# Designing a minibinder against sigma-70

How can a small helical protein cover nonpolar side chains while accommodating the charged and hydrogen-bonding groups beside them? That is the problem posed by this mostly helical site on RNA polymerase subunit sigma-70 from Pseudomonadota. All structures and outcomes here are computed, and none is a laboratory measurement.

Target sequence: MPSQSEQEVRKGLPALLPRMWRYSLVLSKKRDIADDLTQSGAERALNKASQYQSGTRLDAWTFSIISSIWKNQLRSDSVRRGQGVQSVDEVELEAVGSDSETNIFGVQVLNLVMKLPSEQKDVVFLVYVEGYSYKEAASVLDIPIGTVMSRLAAGRKKINEAVNATSTTKQGGL

Starting binder: SEEEEELKEIKEVLEFAKEVLNFIKLLGGNTSNPKVKEKIRRAIKAAKKAKKKYKSEYDDEFKSYIKRLEKYL

Predicted complex (target, then binder):
């Protein structure tokens, strides 16, 4: 009989897949890598479901799994032979013209976040896209809370510069 | 169904308001940019329209988001 933790993971995981994919895209900046990372994250969550602590945030737990897988990939030369994180290979999302206001705005914000340096974008995504507390983001990323705070400050500065620097770009930041 | 469509629209409008508030926090409360103010106005307008149209169990949540967003205009 599956444990309560296993039941919660199996029940909750399908609804999390789109959010897991967006996080994976922010980390990798490439759709094919994001697809693979999301699938690997989901498979690991199912395989390790008994380790999920019932009653805690399932989404935070799945994002921590994705973060762990991504960190391991960065340590090996299989991180796409050095091309996976270069700005030349970056994906820029486009909203479909019939999309809702939240989808259009969400795409615009994700594109801004994806342009941040690698060390800032995961923290900014978790805190300001997903709404995590500093403590929750620190736990997900397995970094000190002081590091979360400094990376957020740097990312915030860059986003403000991007939003206010030009009105002549195609997207104008927003 | 009609109830499913109503709930979907309510949640989309609430999510839009939430995303705009989170973006304001990312900007450190700096909403002087006219394009940012326009997003705030659109989120408020959508929330007021949905609140009036549906009169749902989400009424207090709409009121809360509208109040929070109006601070930044």
């Amino acid at each position: 009989m599956p444990s309560q933790s296993e039941q919660e993971v199996r029940k909750g995981l399908p609804a999390l897949l789109p959010r897991m994919w967006r996080y994976s895209l922010v980390l990798s900046k490439k759709r094919d890598i994001a697809d693979d990372l999301t699938q690997s994250g989901a498979e690991r969550a199912l395989n390790k479901a008994s380790q999920y602590q019932s009653g805690t945030r399932l989404d935070a737990w799945t994002f921590s799994i994705i973060s762990s897988i991504w960190k391991n990939q960065l340590r090996s030369d299989s991180v796409r032979r050095g091309q996976g994180v270069q700005s030349v290979d970056e994906v820029e999302l486009e909203a479909v013209g019939s999309d809702s206001e939240t989808n259009i705005f969400g795409v615009q914000v994700l594109n801004l976040v994806m342009k941040l340096p690698s060390e800032q974008k995961d923290v900014v995504f978790l805190v300001y896209v997903e709404g995590y507390s500093y403590k929750e983001a620190a736990s997900v990323l397995d970094i000190p809370i002081g590091t979360v705070m400094s990376r957020l400050a740097a990312g915030r500065k860059k986003i403000n510069e991007a939003v206010n620097a030009t009105s002549t770009t195609k997207q104008g930041g927003l | 169904s009609e109830e499913e469509e109503e709930l979907k629209e309510i949640k989309e409008v609430l999510e839009f308001a939430k995303e705009v508030l989170n973006f304001i926090k990312l900007l450190g409360g700096n909403t002087s940019n006219p394009k940012v103010k326009e997003k705030i106005r659109r989120a408020i307008k959508a929330a007021k329209k949905a609140k009036k149209k549906y009169k749902s169990e989400y009424d207090d949540e709409f009121k809360s988001y509208i109040k929070r967003l109006e601070k930044y205009l």

Each mutant is compared with the parent, meaning the best design so far. Residues numbered 100 or higher belong to the target, and lower numbers belong to the 73-residue binder unless stated otherwise.

## Around target E101 and T102

What does A46→R do on the binder's second helix?

Prediction: The modelled interface improves. Alanine has no steady target contact, whereas arginine lies against E101 and forms a salt bridge, a plausible source of the gain. Elsewhere, E12 gains hydrogen bonds to T102, while the E19–T102 and K39–Q108 bonds disappear. This mutant becomes the parent.

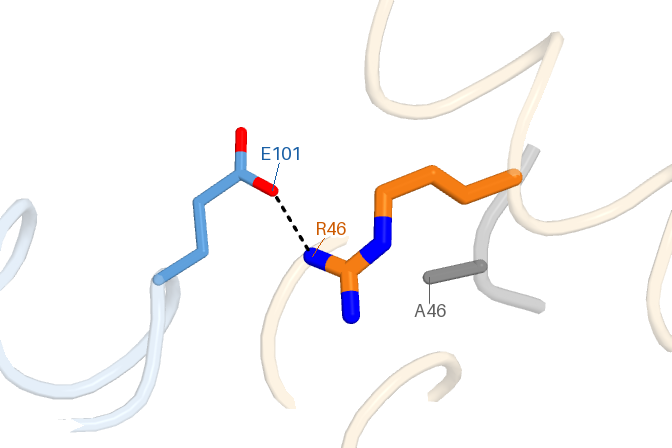
A46→R beside target E101, with the old side chain gray, the new one orange and target residues blue. Throughout, dashed lines are the polar contacts of just the one model drawn; the discussion ignores those that don't recur across predictions.

How does F16→W fare on the first helix?

Prediction: It is a much poorer predicted binder. Phenylalanine rests against E101, T102 and F105. Tryptophan keeps only T102, and E12 loses its hydrogen bonds to that residue. The larger ring probably fits this surface badly.

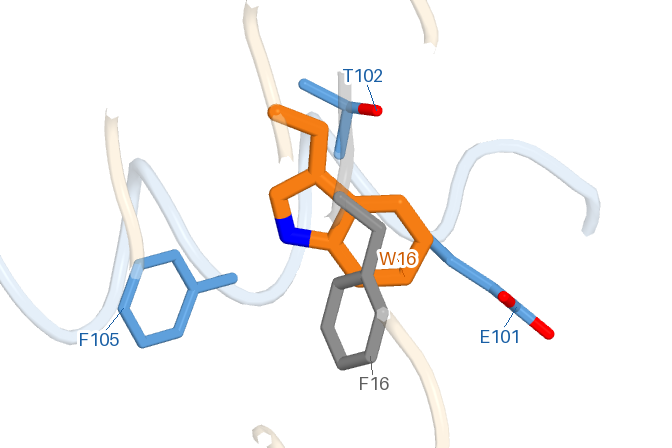
F16→W with target E101, T102 and F105.

What follows from combining E12→D and N22→L?

Prediction: Predicted affinity increases, and both swaps carry forward. The shorter D12 gives up some contacts but still hydrogen-bonds to T102. Farther along the first helix, N22 only grazes Y128, whereas leucine settles against Y128 and G131. Covering the aromatic ring may help, though neither swap is tested alone.

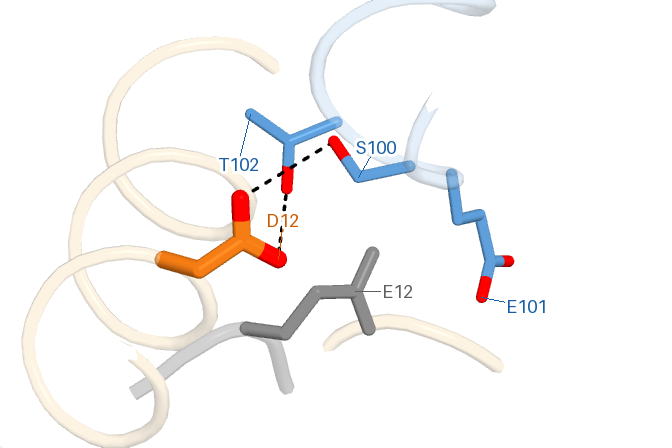
E12→D with target S100, E101 and T102.

## The nonpolar face, from target F105 to V163

What happens with L26→F and L27→E, late in the first helix?

Prediction: The calculation strongly disfavors the pair and cannot place the binder reliably. In the parent, L26 contacts nonpolar V124, Y128 and I159, while L27 lies against N160 and V163. Extra bulk, a partly buried charge, or both could be responsible.

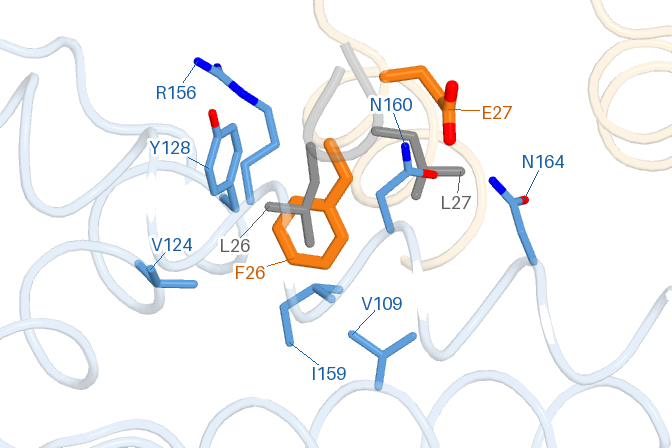
L26→F and L27→E with target V124, Y128, R156, I159 and N160.

How do L22→F and K39→H perform together?

Prediction: The result is a predicted loss. F22 keeps Y128 and trades G131 for V109 and V129. On the second helix, H39 keeps F105 and adds L174. Meanwhile, L26 leaves V124, and the L26–R156 and R46–T102 hydrogen bonds vanish, so the new packing may come at the expense of existing interactions.

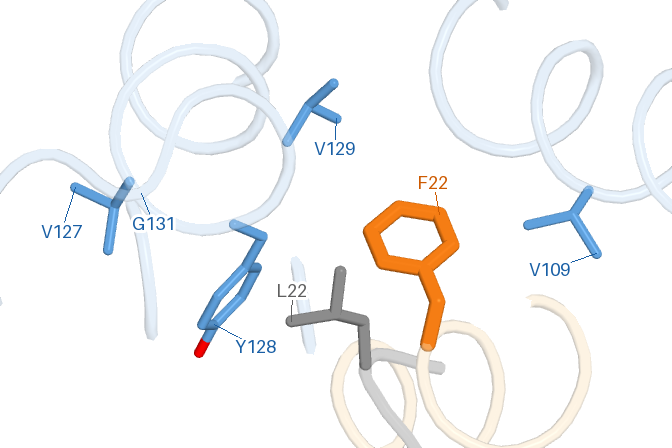
L22→F with target V109, Y128, V129 and G131.

What is the effect of F16→I?

Prediction: Predicted affinity decreases sharply. No dependable binding arrangement emerges. Isoleucine is still nonpolar, but its branched shape presumably cannot replace a flat ring across E101, T102 and F105.

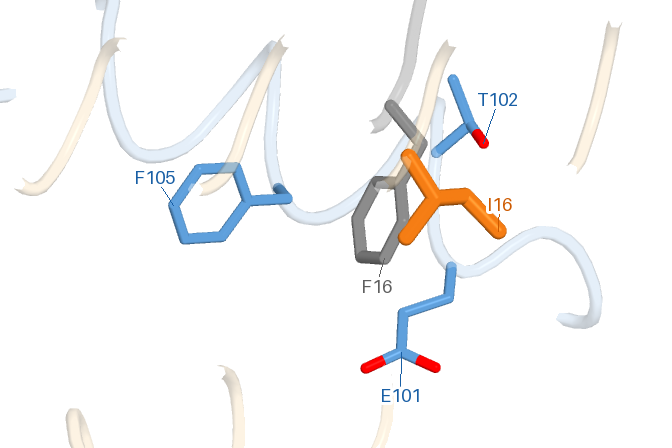
F16→I with target E101, T102 and F105.

How does the interface respond to L27→Y?

Prediction: The modelled interface deteriorates greatly. Tyrosine retains packing with N160 and V163 and exchanges a backbone hydrogen bond to N160 for a bond to N164. However, F23 loses V109 and L112, and L26 loses V124, suggesting that the ring unseats its neighbors.

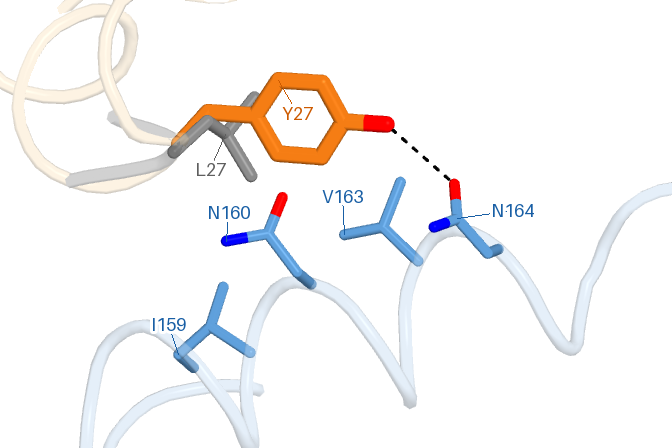
L27→Y with target I159, N160, V163 and N164.

## The binder's loop and second helix

What comes of N33→D with K39→Q?

Prediction: This is a large predicted loss, with no reliable placement of the binder. The parent's loop residue N33 hydrogen-bonds to the backbone of V163, and K39 leans on F105. Aspartate lacks asparagine's side-chain hydrogen-bond donor, which might matter, but the two effects cannot be separated.

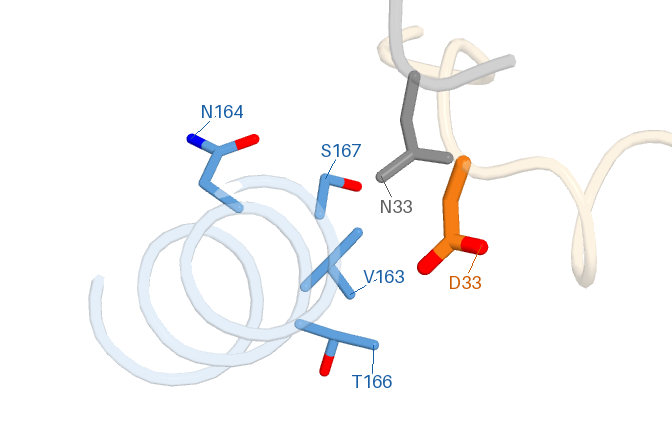
N33→D with target V163, N164, T166 and S167.

Where do V36→I and R42→K leave the design?

Prediction: The mutant is a poorer predicted binder. I36, like valine, only brushes the target. R42 packs and forms a salt bridge with E101, which lysine hardly reaches. Losing that pairing is the likelier cause, although the swap is not isolated.

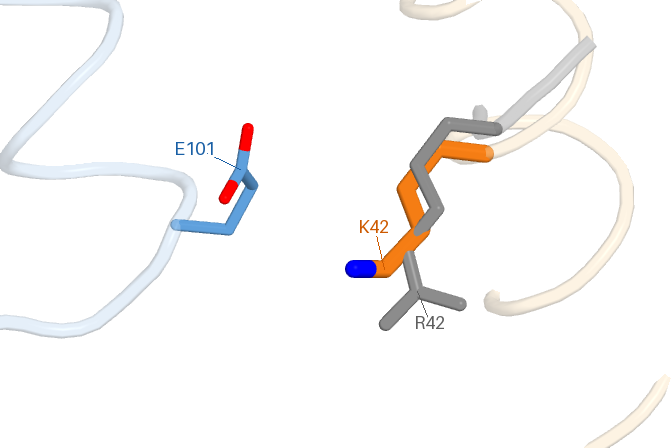
R42→K beside target E101.

What about E15→K together with K39→Y?

Prediction: The calculation favors this pair, and both swaps enter the parent. Tyrosine keeps lysine's F105 contact, adds L174 and hydrogen-bonds to Q108. A ring bearing a hydroxyl plausibly suits such mixed surroundings. On the first helix, K15 retains the T102 contact but approaches the like charge of target R22. Each swap's share remains unknown.

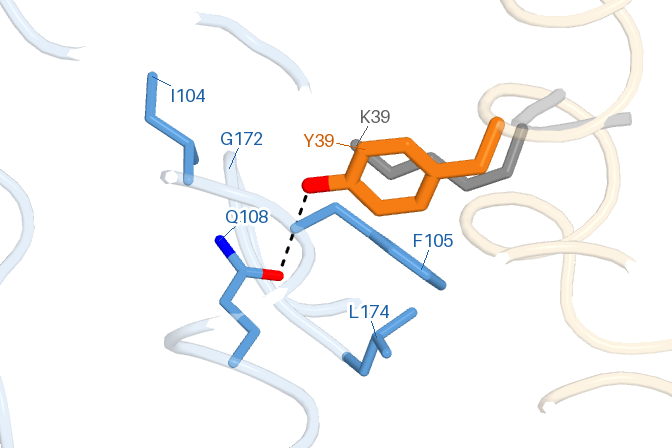
K39→Y with target F105, Q108 and L174.

## Around target Y128 and V163

How does L22→M fare alongside N33→D?

Prediction: Predicted affinity decreases. Methionine keeps Y128 but shifts from G131 to V129. D33 still touches V163, but hydrogen-bonds to S167 in place of the V163 backbone. F23 and Y39 also lose L174, so the cost may be spread across several positions.

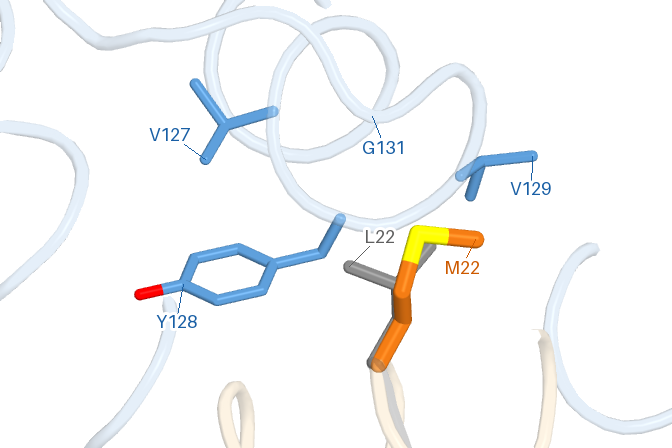
L22→M with target Y128, V129 and G131.

What does L27→M change?

Prediction: It is disfavored by the calculation. Methionine contacts N160 and V163 as leucine does, but the backbone hydrogen bond to N160 is gone. Leucine's compact, branched shape may seat this end of the helix better.

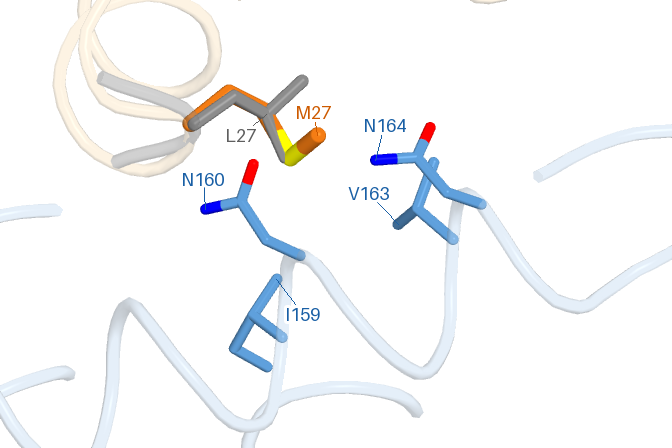
L27→M with target I159, N160, V163 and N164.

## Along the first helix and its neighbors

What happens with F16→Q?

Prediction: A large predicted loss follows. Glutamine touches and hydrogen-bonds to T102 but gives up E101 and F105. D12 also loses a bond to T102, K15 leaves T102, and E19 leaves F105. A polar contact apparently cannot substitute for the ring's packing.

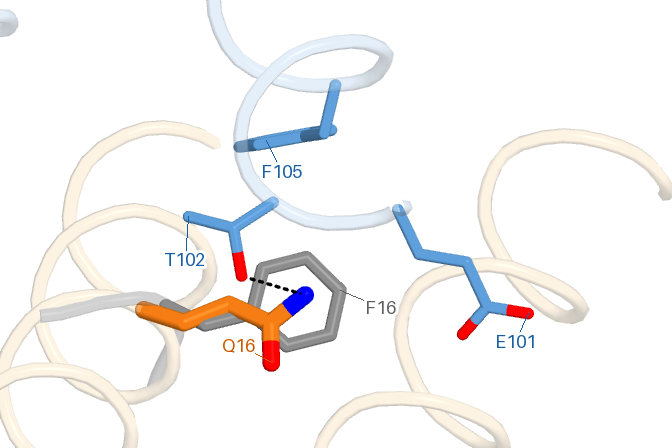
F16→Q with target E101, T102 and F105.

How do L26→Y and K35→D compare with the parent?

Prediction: They make a far poorer predicted binder, whose position on the target is uncertain. The parent's L26 nestles among V124, Y128, R156 and I159, while K35 on the second helix touches T169. As with phenylalanine, a ring at 26 may be too bulky, but the charge reversal could also contribute.

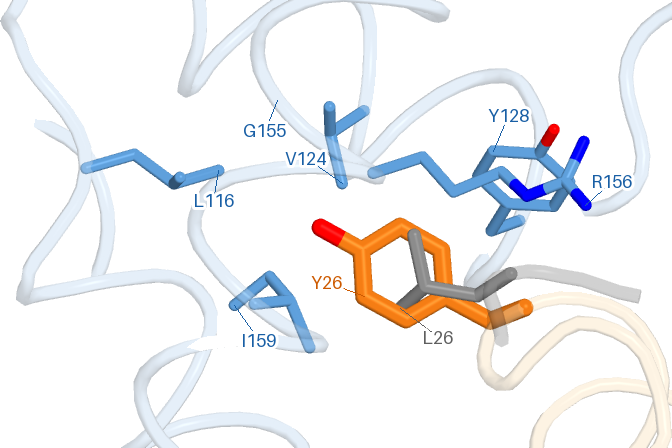
L26→Y with target V124, Y128, R156 and I159.

What does L22→F do on its own?

Prediction: The calculation strongly disfavors it. Phenylalanine contacts Y128 and G131 just as leucine does, and L26 merely exchanges packing against R156 for a backbone hydrogen bond. These contacts do not explain so large a loss.

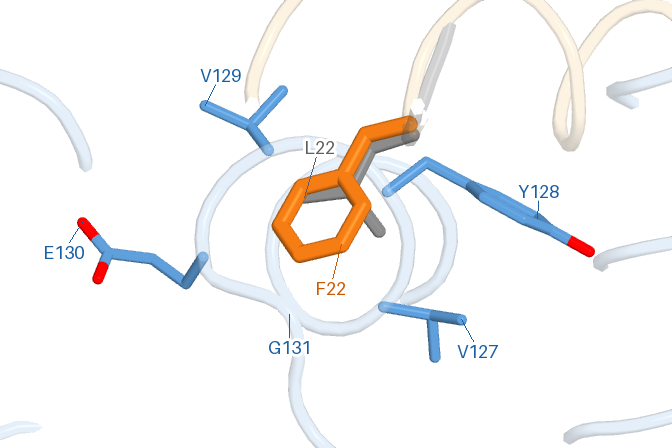
L22→F with target Y128, V129 and G131.

What results from E19→D plus Y39→L?

Prediction: The modelled interface deteriorates severely. Both positions still touch F105, but leucine lacks tyrosine's L174 contact and Q108 hydrogen bond. L26 also loses V124, and N33 stops packing against V163. This fits a useful role for Y39, though shortening E19 may matter too.

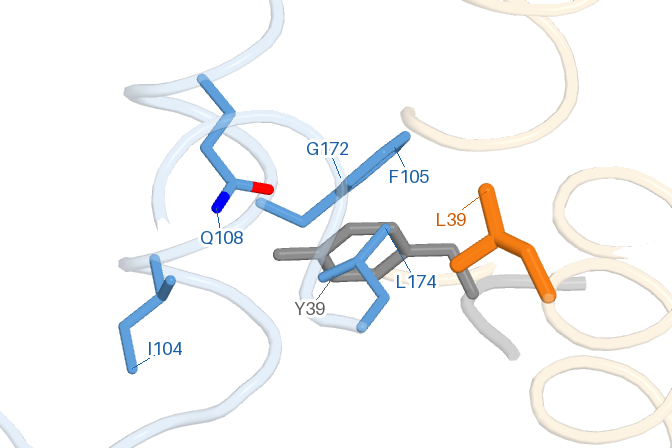
Y39→L with target F105, Q108 and L174.

## The whole interface

The best design combines A46→R, E12→D, N22→L, E15→K and K39→Y. It is a far better predicted binder than the starting design, and its interface is modelled with confidence.

Final binder: SEEEEELKEIKDVLKFAKEVLLFIKLLGGNTSNPKVKEYIRRAIKRAKKAKKKYKSEYDDEFKSYIKRLEKYL

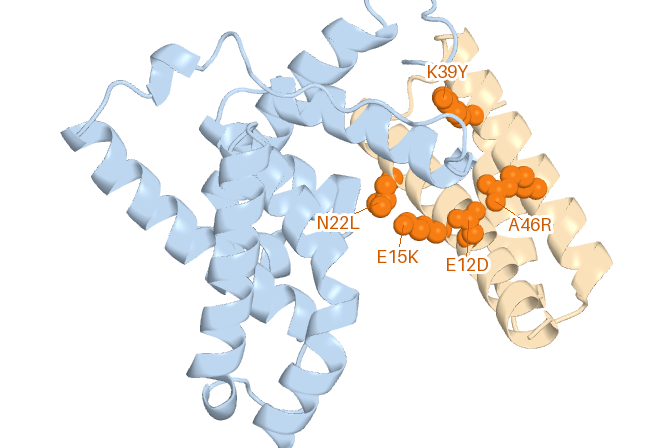
The final complex, with the target pale blue, the binder pale orange and side chains that differ from the start as orange spheres.

The predictions favor a closely fitted nonpolar stripe on the first helix: F16 against target F105, L22 against Y128, L26 among V124, Y128 and I159, and L27 against V163. V20 and F23 also pack along this face but are never varied. Shape appears to matter as much as nonpolar character, since single swaps favor phenylalanine over tryptophan, isoleucine or glutamine at 16, leucine over phenylalanine at 22, and leucine over tyrosine or methionine at 27.

Around that stripe, the predictions favor side chains that reach polar partners: arginines at 42 and 46 for E101, D12 for T102, Y39 for Q108, and N33 for the V163 backbone. Of these, only R46 is tested alone. Paired swaps also argue, less directly, against aromatic rings at 26 and acidic side chains at 27, 33 or 35. Above all, the predictions favor adding contacts at the edges while keeping the central packing in place.